Fitting a helical minibinder to a bacterial acetyltransferase

This site on a bacterial acetyltransferase posed a problem of mixed chemistry. Built mostly from loops, it set aromatic and aliphatic side chains beside serines, asparagines and an aspartate, so a binder had to cover greasy surface without stranding polar groups away from water. All structures and binding outcomes here were computed, and none was measured experimentally.

Target sequence: MQHLLEIDYLEKLKDYYVGDKAIIHKYARIYNMSNQKEYISIGNETVIDGELLVFKYGGQISIGNNCYVGMGTRIWSGEKVQIGNDVLISHNVNIIDTNSHELDYIERAESYHQLVRNDHKQYKGNIVTKEIIIEDNVWISFNVTILKGVRIGQGAIIAANTVITKNVPSFVMMGGNPAYIIKKLD

Starting minibinder, 93 residues: SDDDDDDGVMSLLEAFHELEQLMMRGAPPEDYLAFMDRLLASVRANPELRRRKESIAAMLAAIGVELAPVDDPDVRERLEARVAAIEAALEES

The two are predicted to dock like this:
Amino acid sequence: MQHLLEIDYLEKLKDYYVGDKAIIHKYARIYNMSNQKEYISIGNETVIDGELLVFKYGGQISIGNNCYVGMGTRIWSGEKVQIGNDVLISHNVNIIDTNSHELDYIERAESYHQLVRNDHKQYKGNIVTKEIIIEDNVWISFNVTILKGVRIGQGAIIAANTVITKNVPSFVMMGGNPAYIIKKLD
Amino acid sequence: SDDDDDDGVMSLLEAFHELEQLMMRGAPPEDYLAFMDRLLASVRANPELRRRKESIAAMLAAIGVELAPVDDPDVRERLEARVAAIEAALEES
């Protein structure tokens, strides 16, 4: 009896929409703290090996079709992260639309007890959010960080180990720290 | 091997992962050029890759950037030849 109820309960805990033929790796972590399925959507044939998190105080993650989100990558949203189609996101990437370095987001679902204690203060406090938009055919290489408010234009490439704090034009390759345009891709 | 299913033909994701492994270990030019030979064969054999022209173009651009510090005209010539061949194969129906 209890075992059957636990199976039914676990299957009903899917807090996200997933398209046809999408693959969610068994070690991928999808945390929808809002408990509303429409706030996390994953398109057709997209492969998720990384972590998606929507905070309790807000957030929305939309990932289009034919995308890849690599192992160790974190997409954390307190407002909106919108990712288009045919986007390749490699390993250990951070895409975070909040003031994300602060300890507050370290208190996410894995630190639930600390999140509850701070929830009283943080959800009404100085958390600054600004949406991130990643357009179609973008390639984000490994160890990249994308900060709040950034728009990455169609067909851009973000080289490994780059920190993006400002918008990226379409069809350029970005790299360096501070980031600059390495090459126009036409 | 005698495994005909594994004669170097890659999916898009396999090509993406292999290229990133080369980049992470700082592979020598010969490894990138060999990868490009497998990519060309894969583009010819795999319609998925021909459908994803922008993704293949991005891989070629990334290789170009990785090899730019190599001041060797032979490497540059061999790179350019492979880029041209892959671009031509992408235009095939």

The binder met the target through helix 1, helix 4 and a loop. Each variant was made from the best design so far and compared with it. Mutated positions always belong to the binder.

M24L replaced a helix 1 methionine that rested against target F142. Computed binding went down, and methionine stayed. Leucine still touched F142, so the contacts did not explain the loss.

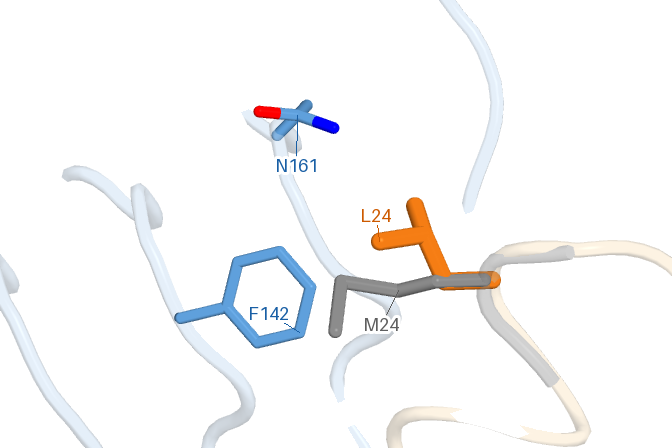
M24L near target F142 and N161, with the old binder laid onto the new pose, the old side chain gray, the new one orange and target residues blue. Throughout, dashed lines are the polar contacts of just the one model drawn; the text goes by what most predictions agree on, which may be fewer bonds.

E54I changed a helix 4 glutamate lying against target N137. It brought a predicted gain and was carried forward. Isoleucine kept the same neighbor, and may simply have been cheaper to shield from water than a carboxylate without a charged partner.

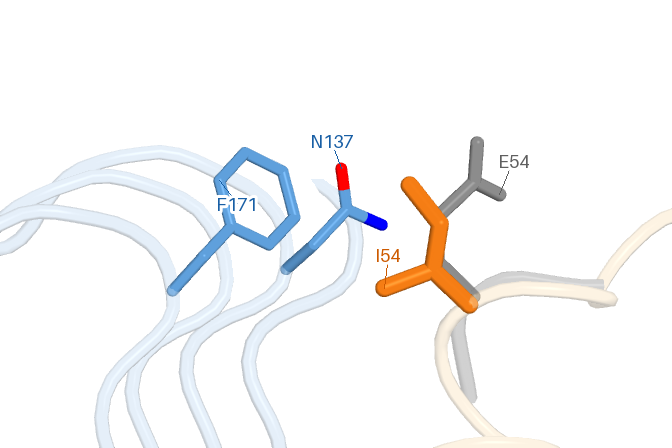
E54I beside target N137 and F171.

M24E put an acid in place of the methionine, which now touched target H91 as well as F142. Computed binding went up sharply, making M24E/E54I the best design so far. Glutamate stayed against F142 and formed a hydrogen bond to H91. That polar interaction, unavailable to leucine and unlikely for methionine, may explain the gain.

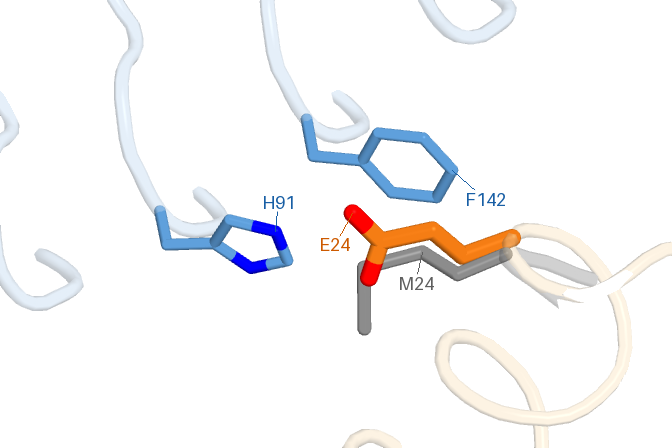
M24E with target H91 and F142.

F16T removed a helix 1 ring that sat among target Y68, L88, S90 and W139. The predicted loss was large, and the variant was dropped. Threonine reached only L88 and W139, and binder L13 lost contact with target V47. A short side chain probably could not span this broad patch.

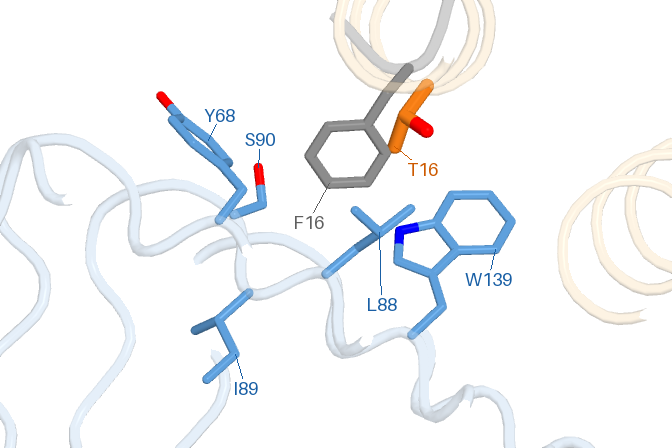
F16T among target Y68, L88, I89, S90 and W139.

E66I altered a helix 4 glutamate with no consistent partner on the target. It was predicted to be tolerated, without benefit, and was not kept. Isoleucine found no lasting contact either, presumably leaving its hydrophobic surface nothing to cover.

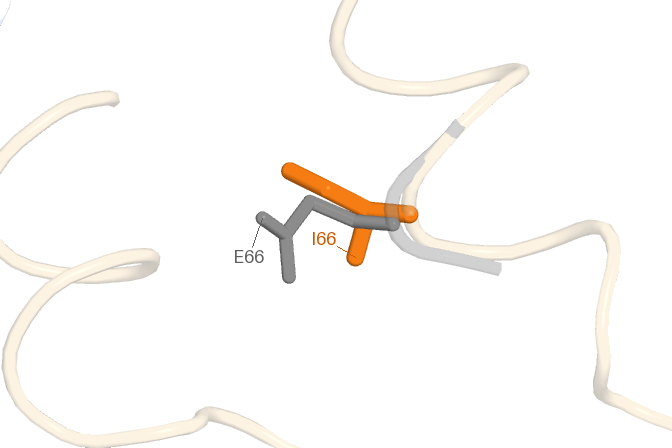
E66I, with no target residue near enough to draw.

S55L enlarged a helix 4 serine that only grazed target L88. This was predicted to be advantageous, and the best design so far became M24E/E54I/S55L. Leucine lay against target D86, L88 and N137, while binder L12 gained contact with L88 and binder I54 with target F171. It likely filled space that serine had left open.

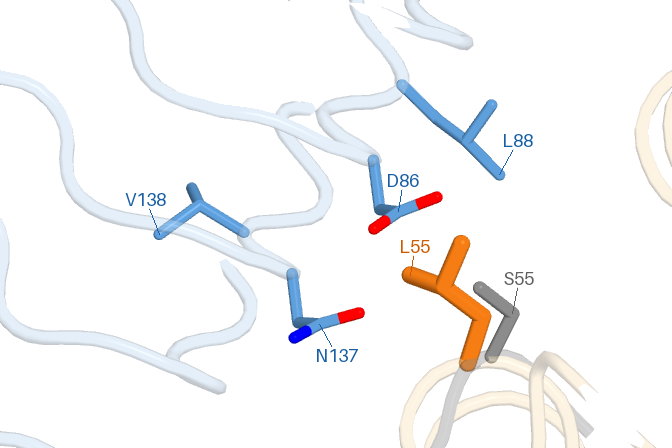
S55L with target D86, L88, N137 and V138.

R52L replaced the loop arginine, which lay against target D86, formed a salt bridge with it and donated a hydrogen bond to the backbone of target N66. Computed binding fell steeply, so arginine stayed. Leucine still touched D86 but made neither polar interaction, the likely cause. Packing of binder E20 against target W139, and of binder V65 against target K183, also disappeared.

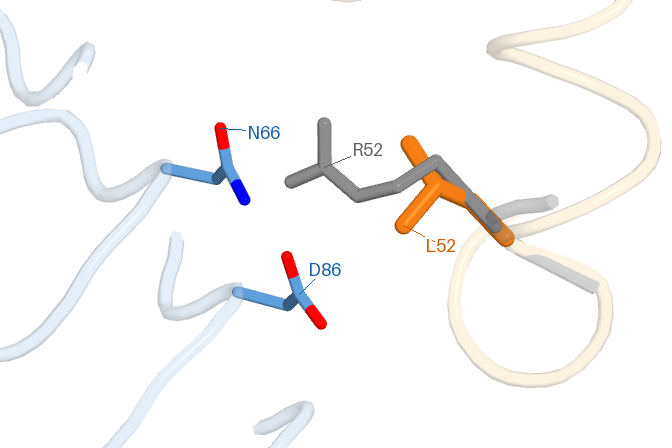
R52L beside target N66 and D86.

M23F introduced a ring where a helix 1 methionine leaned on target W139. Computed binding was about level, and the mutation was left out. Phenylalanine also met W139, while binder F16 picked up target I89 and binder E20 settled against target S90. Either hydrophobic side chain seemed adequate beside the tryptophan.

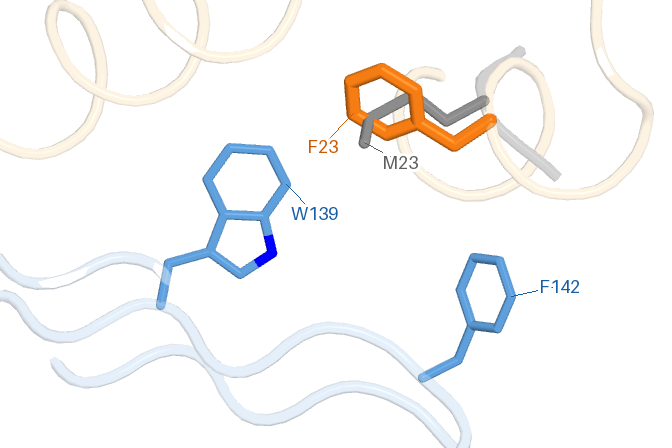
M23F next to target W139 and F142.

E20R reversed the charge of a helix 1 glutamate that rested on target W139 and made hydrogen bonds to S90, W139 and S141. It was predicted to be severely damaging and was discarded. The variant could not be placed reliably on the target, so its contacts were unknown. Arginine, longer and a donor rather than an acceptor, probably could not serve the same network.

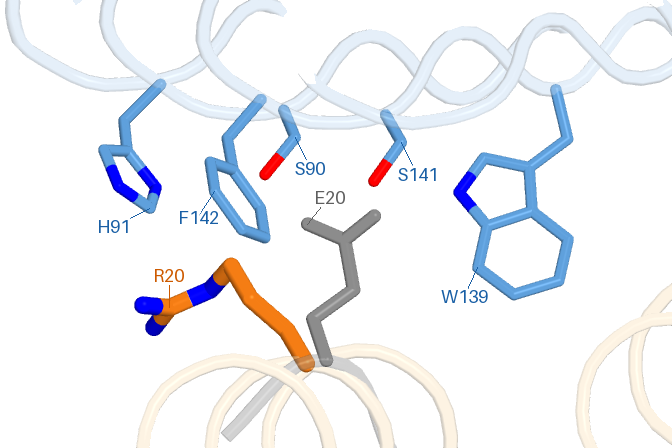
E20R with target S90, H91, W139, S141 and F142.

H17L exchanged a helix 1 histidine touching target Y68. The prediction was neutral, and histidine remained. Leucine covered Y68 too, suggesting that this contact did not require an imidazole. Elsewhere, binder F16 reached target I89, and binder E20 added packing against target S90 and a hydrogen bond to the F142 backbone, but binder L12 left target L88.

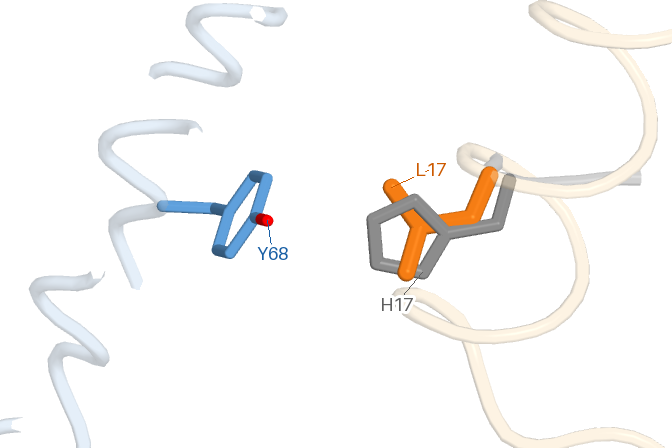
H17L beside target Y68.

R52Y put an aromatic residue in place of the arginine linking target D86 and the N66 backbone. A predicted loss followed, and the variant was set aside. Tyrosine touched both residues without the salt bridge or hydrogen bond, and binder L12 lost target L88. As with leucine, contact alone apparently could not replace arginine's polar chemistry.

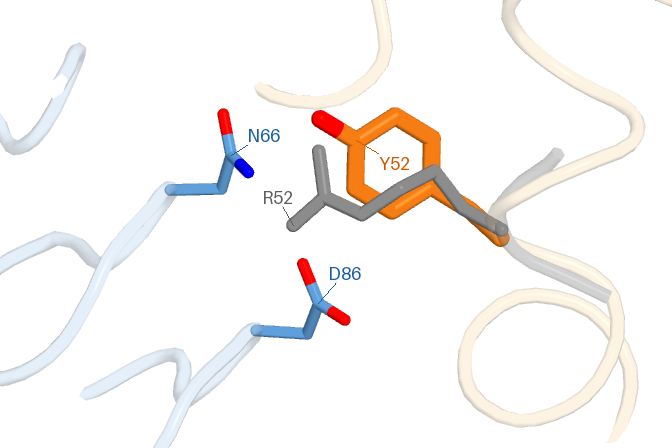
R52Y with target N66 and D86.

A58M lengthened a helix 4 alanine whose methyl group met target I157. Computed binding went far down, and alanine was retained. Methionine touched target N137, V138, W139, G155 and I157, but binder L12 and I54 lost target L88 and F171, respectively. The extra bulk may have wedged the surfaces apart.

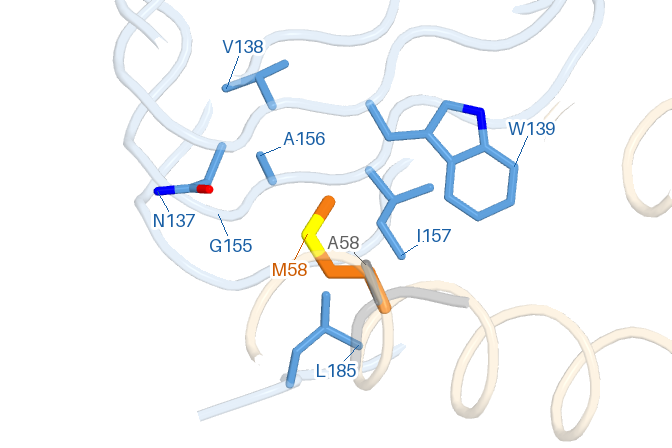
A58M among target N137, V138, W139, G155, A156, I157 and L185.

I54H replaced the isoleucine lying across target N137 and F171. It was predicted to be damaging, so isoleucine stayed. Histidine merely brushed F171, and binder L12 and V65 lost target L88 and K183. New contacts from binder A58 and M59 to target W139, and a hydrogen bond from binder R52 to the target D86 backbone, did not compensate. Together with the glutamate result, this suggested a preference for nonpolar packing at 54.

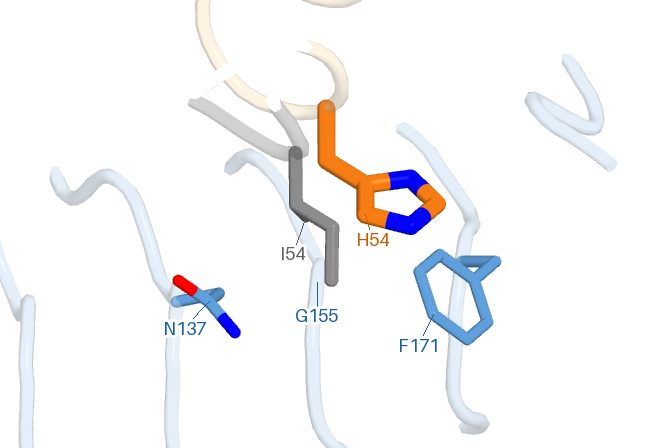
I54H near target N137, G155 and F171.

A62I added bulk to a helix 4 alanine facing target W139. Computed binding hardly moved, and the mutation was not adopted. Isoleucine reached target I157 as well as W139, and binder F16 and E20 made the same additions seen with H17L. However, binder M23 lost W139 and binder V65 lost target K183, so the changes may have cancelled.

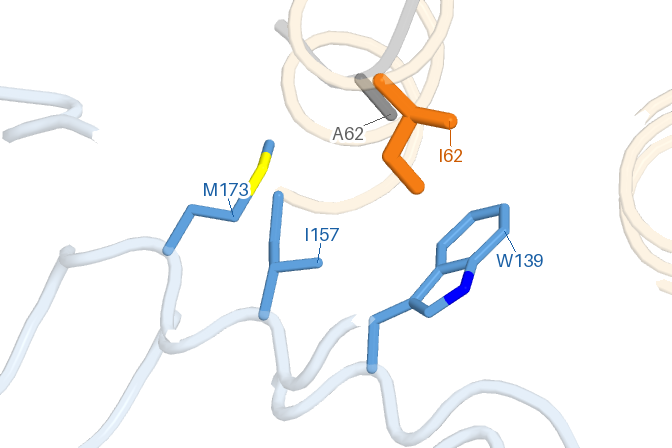
A62I with target W139, I157 and M173.

L13W placed an indole where a helix 1 leucine touched target V47 and Y68. The result was a predicted loss, and leucine was kept. Tryptophan spread over target N66, C67, Y68 and L88, and binder E20 gained target F142. Binder L12 lost L88, while binder R52 traded its hydrogen bond to the N66 backbone for simple contact. The large ring plausibly crowded its neighbors.

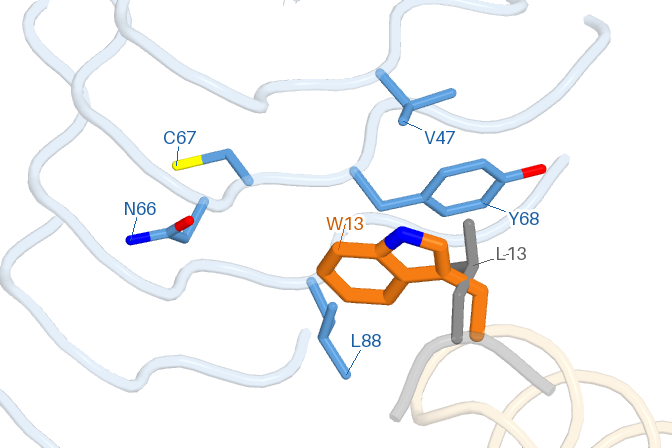
L13W among target V47, N66, C67, Y68 and L88.

A61G removed a helix 4 methyl group in light contact with target I157 and L185. Computed binding declined, and the variant was dropped. Glycine only skimmed L185. Lost packing or glycine's poor helix propensity could have been responsible.

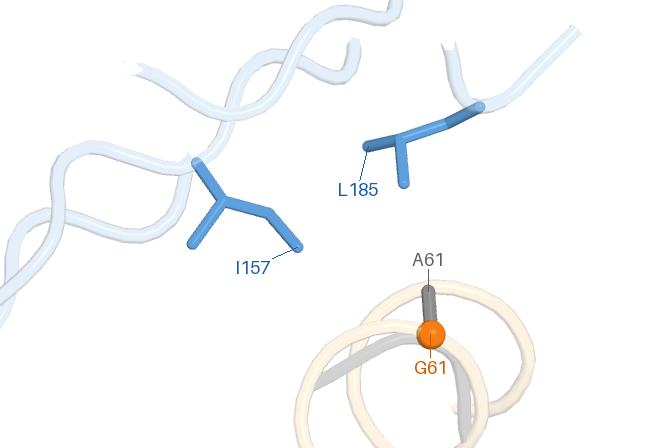
A61G beside target I157 and L185.

A58V substituted a branched side chain for the alanine against target I157. It produced a large predicted loss and was rejected. Valine touched target W139, G155 and I157, and binder A61 met target L185. Meanwhile binder E20 lost its hydrogen bond to W139, and binder L12 and L55 lost target L88 and D86. Like methionine, valine seemed too large for the space.

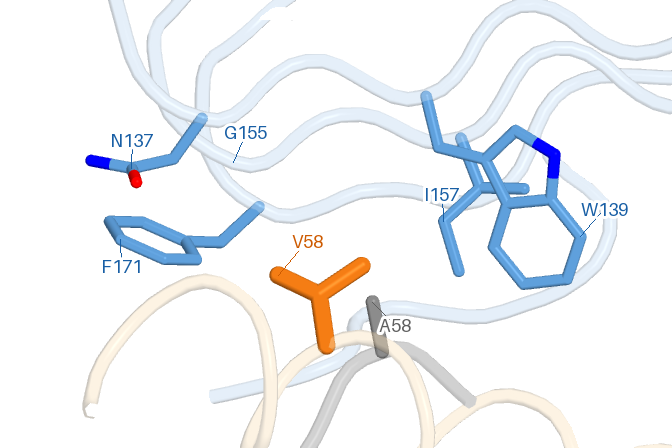
A58V with target N137, W139, G155, I157 and F171.

V65Q put a polar residue in place of a helix 4 valine contacting the target's strand residues M173, I182 and K183. It was predicted to be tolerated, with no real change, and valine stayed. Glutamine kept only M173, hinting that the other contacts contributed little.

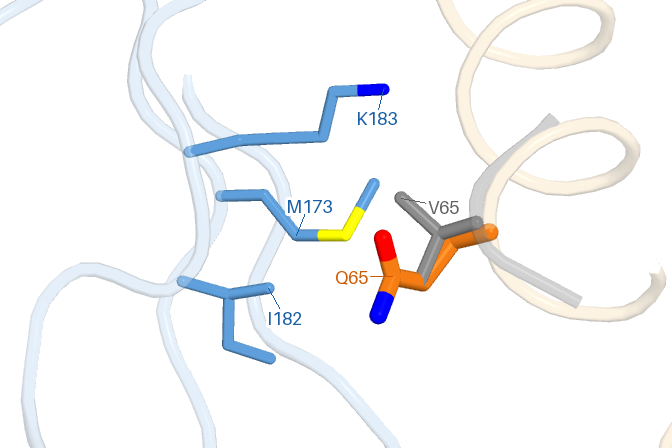
V65Q near target M173, I182 and K183.

The best design overall was M24E/E54I/S55L, with a confidently modelled interface and a large predicted gain over the start.

Final sequence: SDDDDDDGVMSLLEAFHELEQLMERGAPPEDYLAFMDRLLASVRANPELRRRKILIAAMLAAIGVELAPVDDPDVRERLEARVAAIEAALEES

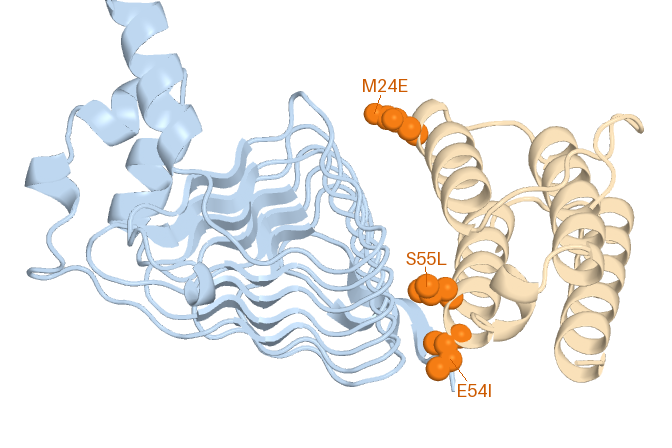
The final complex, with the target pale blue, the binder pale orange and side chains that differ from the start as orange spheres.

For this target, the predictions favored a binder built around an aromatic F16 spanning target Y68, L88, S90 and W139, an acidic E20 bonding to target S90, W139 and S141, and a basic R52 pairing with target D86 and the N66 backbone. They preferred aliphatic side chains at binder positions 54 and 55, and glutamate at 24 beside target F142. That glutamate's hydrogen bond to target H91 was absent from the final model, so the reason for its benefit remained uncertain.

Binder positions 17, 23, 62, 65 and 66 each accepted the one substitution tried. The predictions argued against shrinking F16, reversing the charge at 20, removing it at 52, or placing tryptophan at 13 or glycine at 61. They also strongly favored keeping alanine at 58, where larger side chains touched more of the target yet lowered computed binding.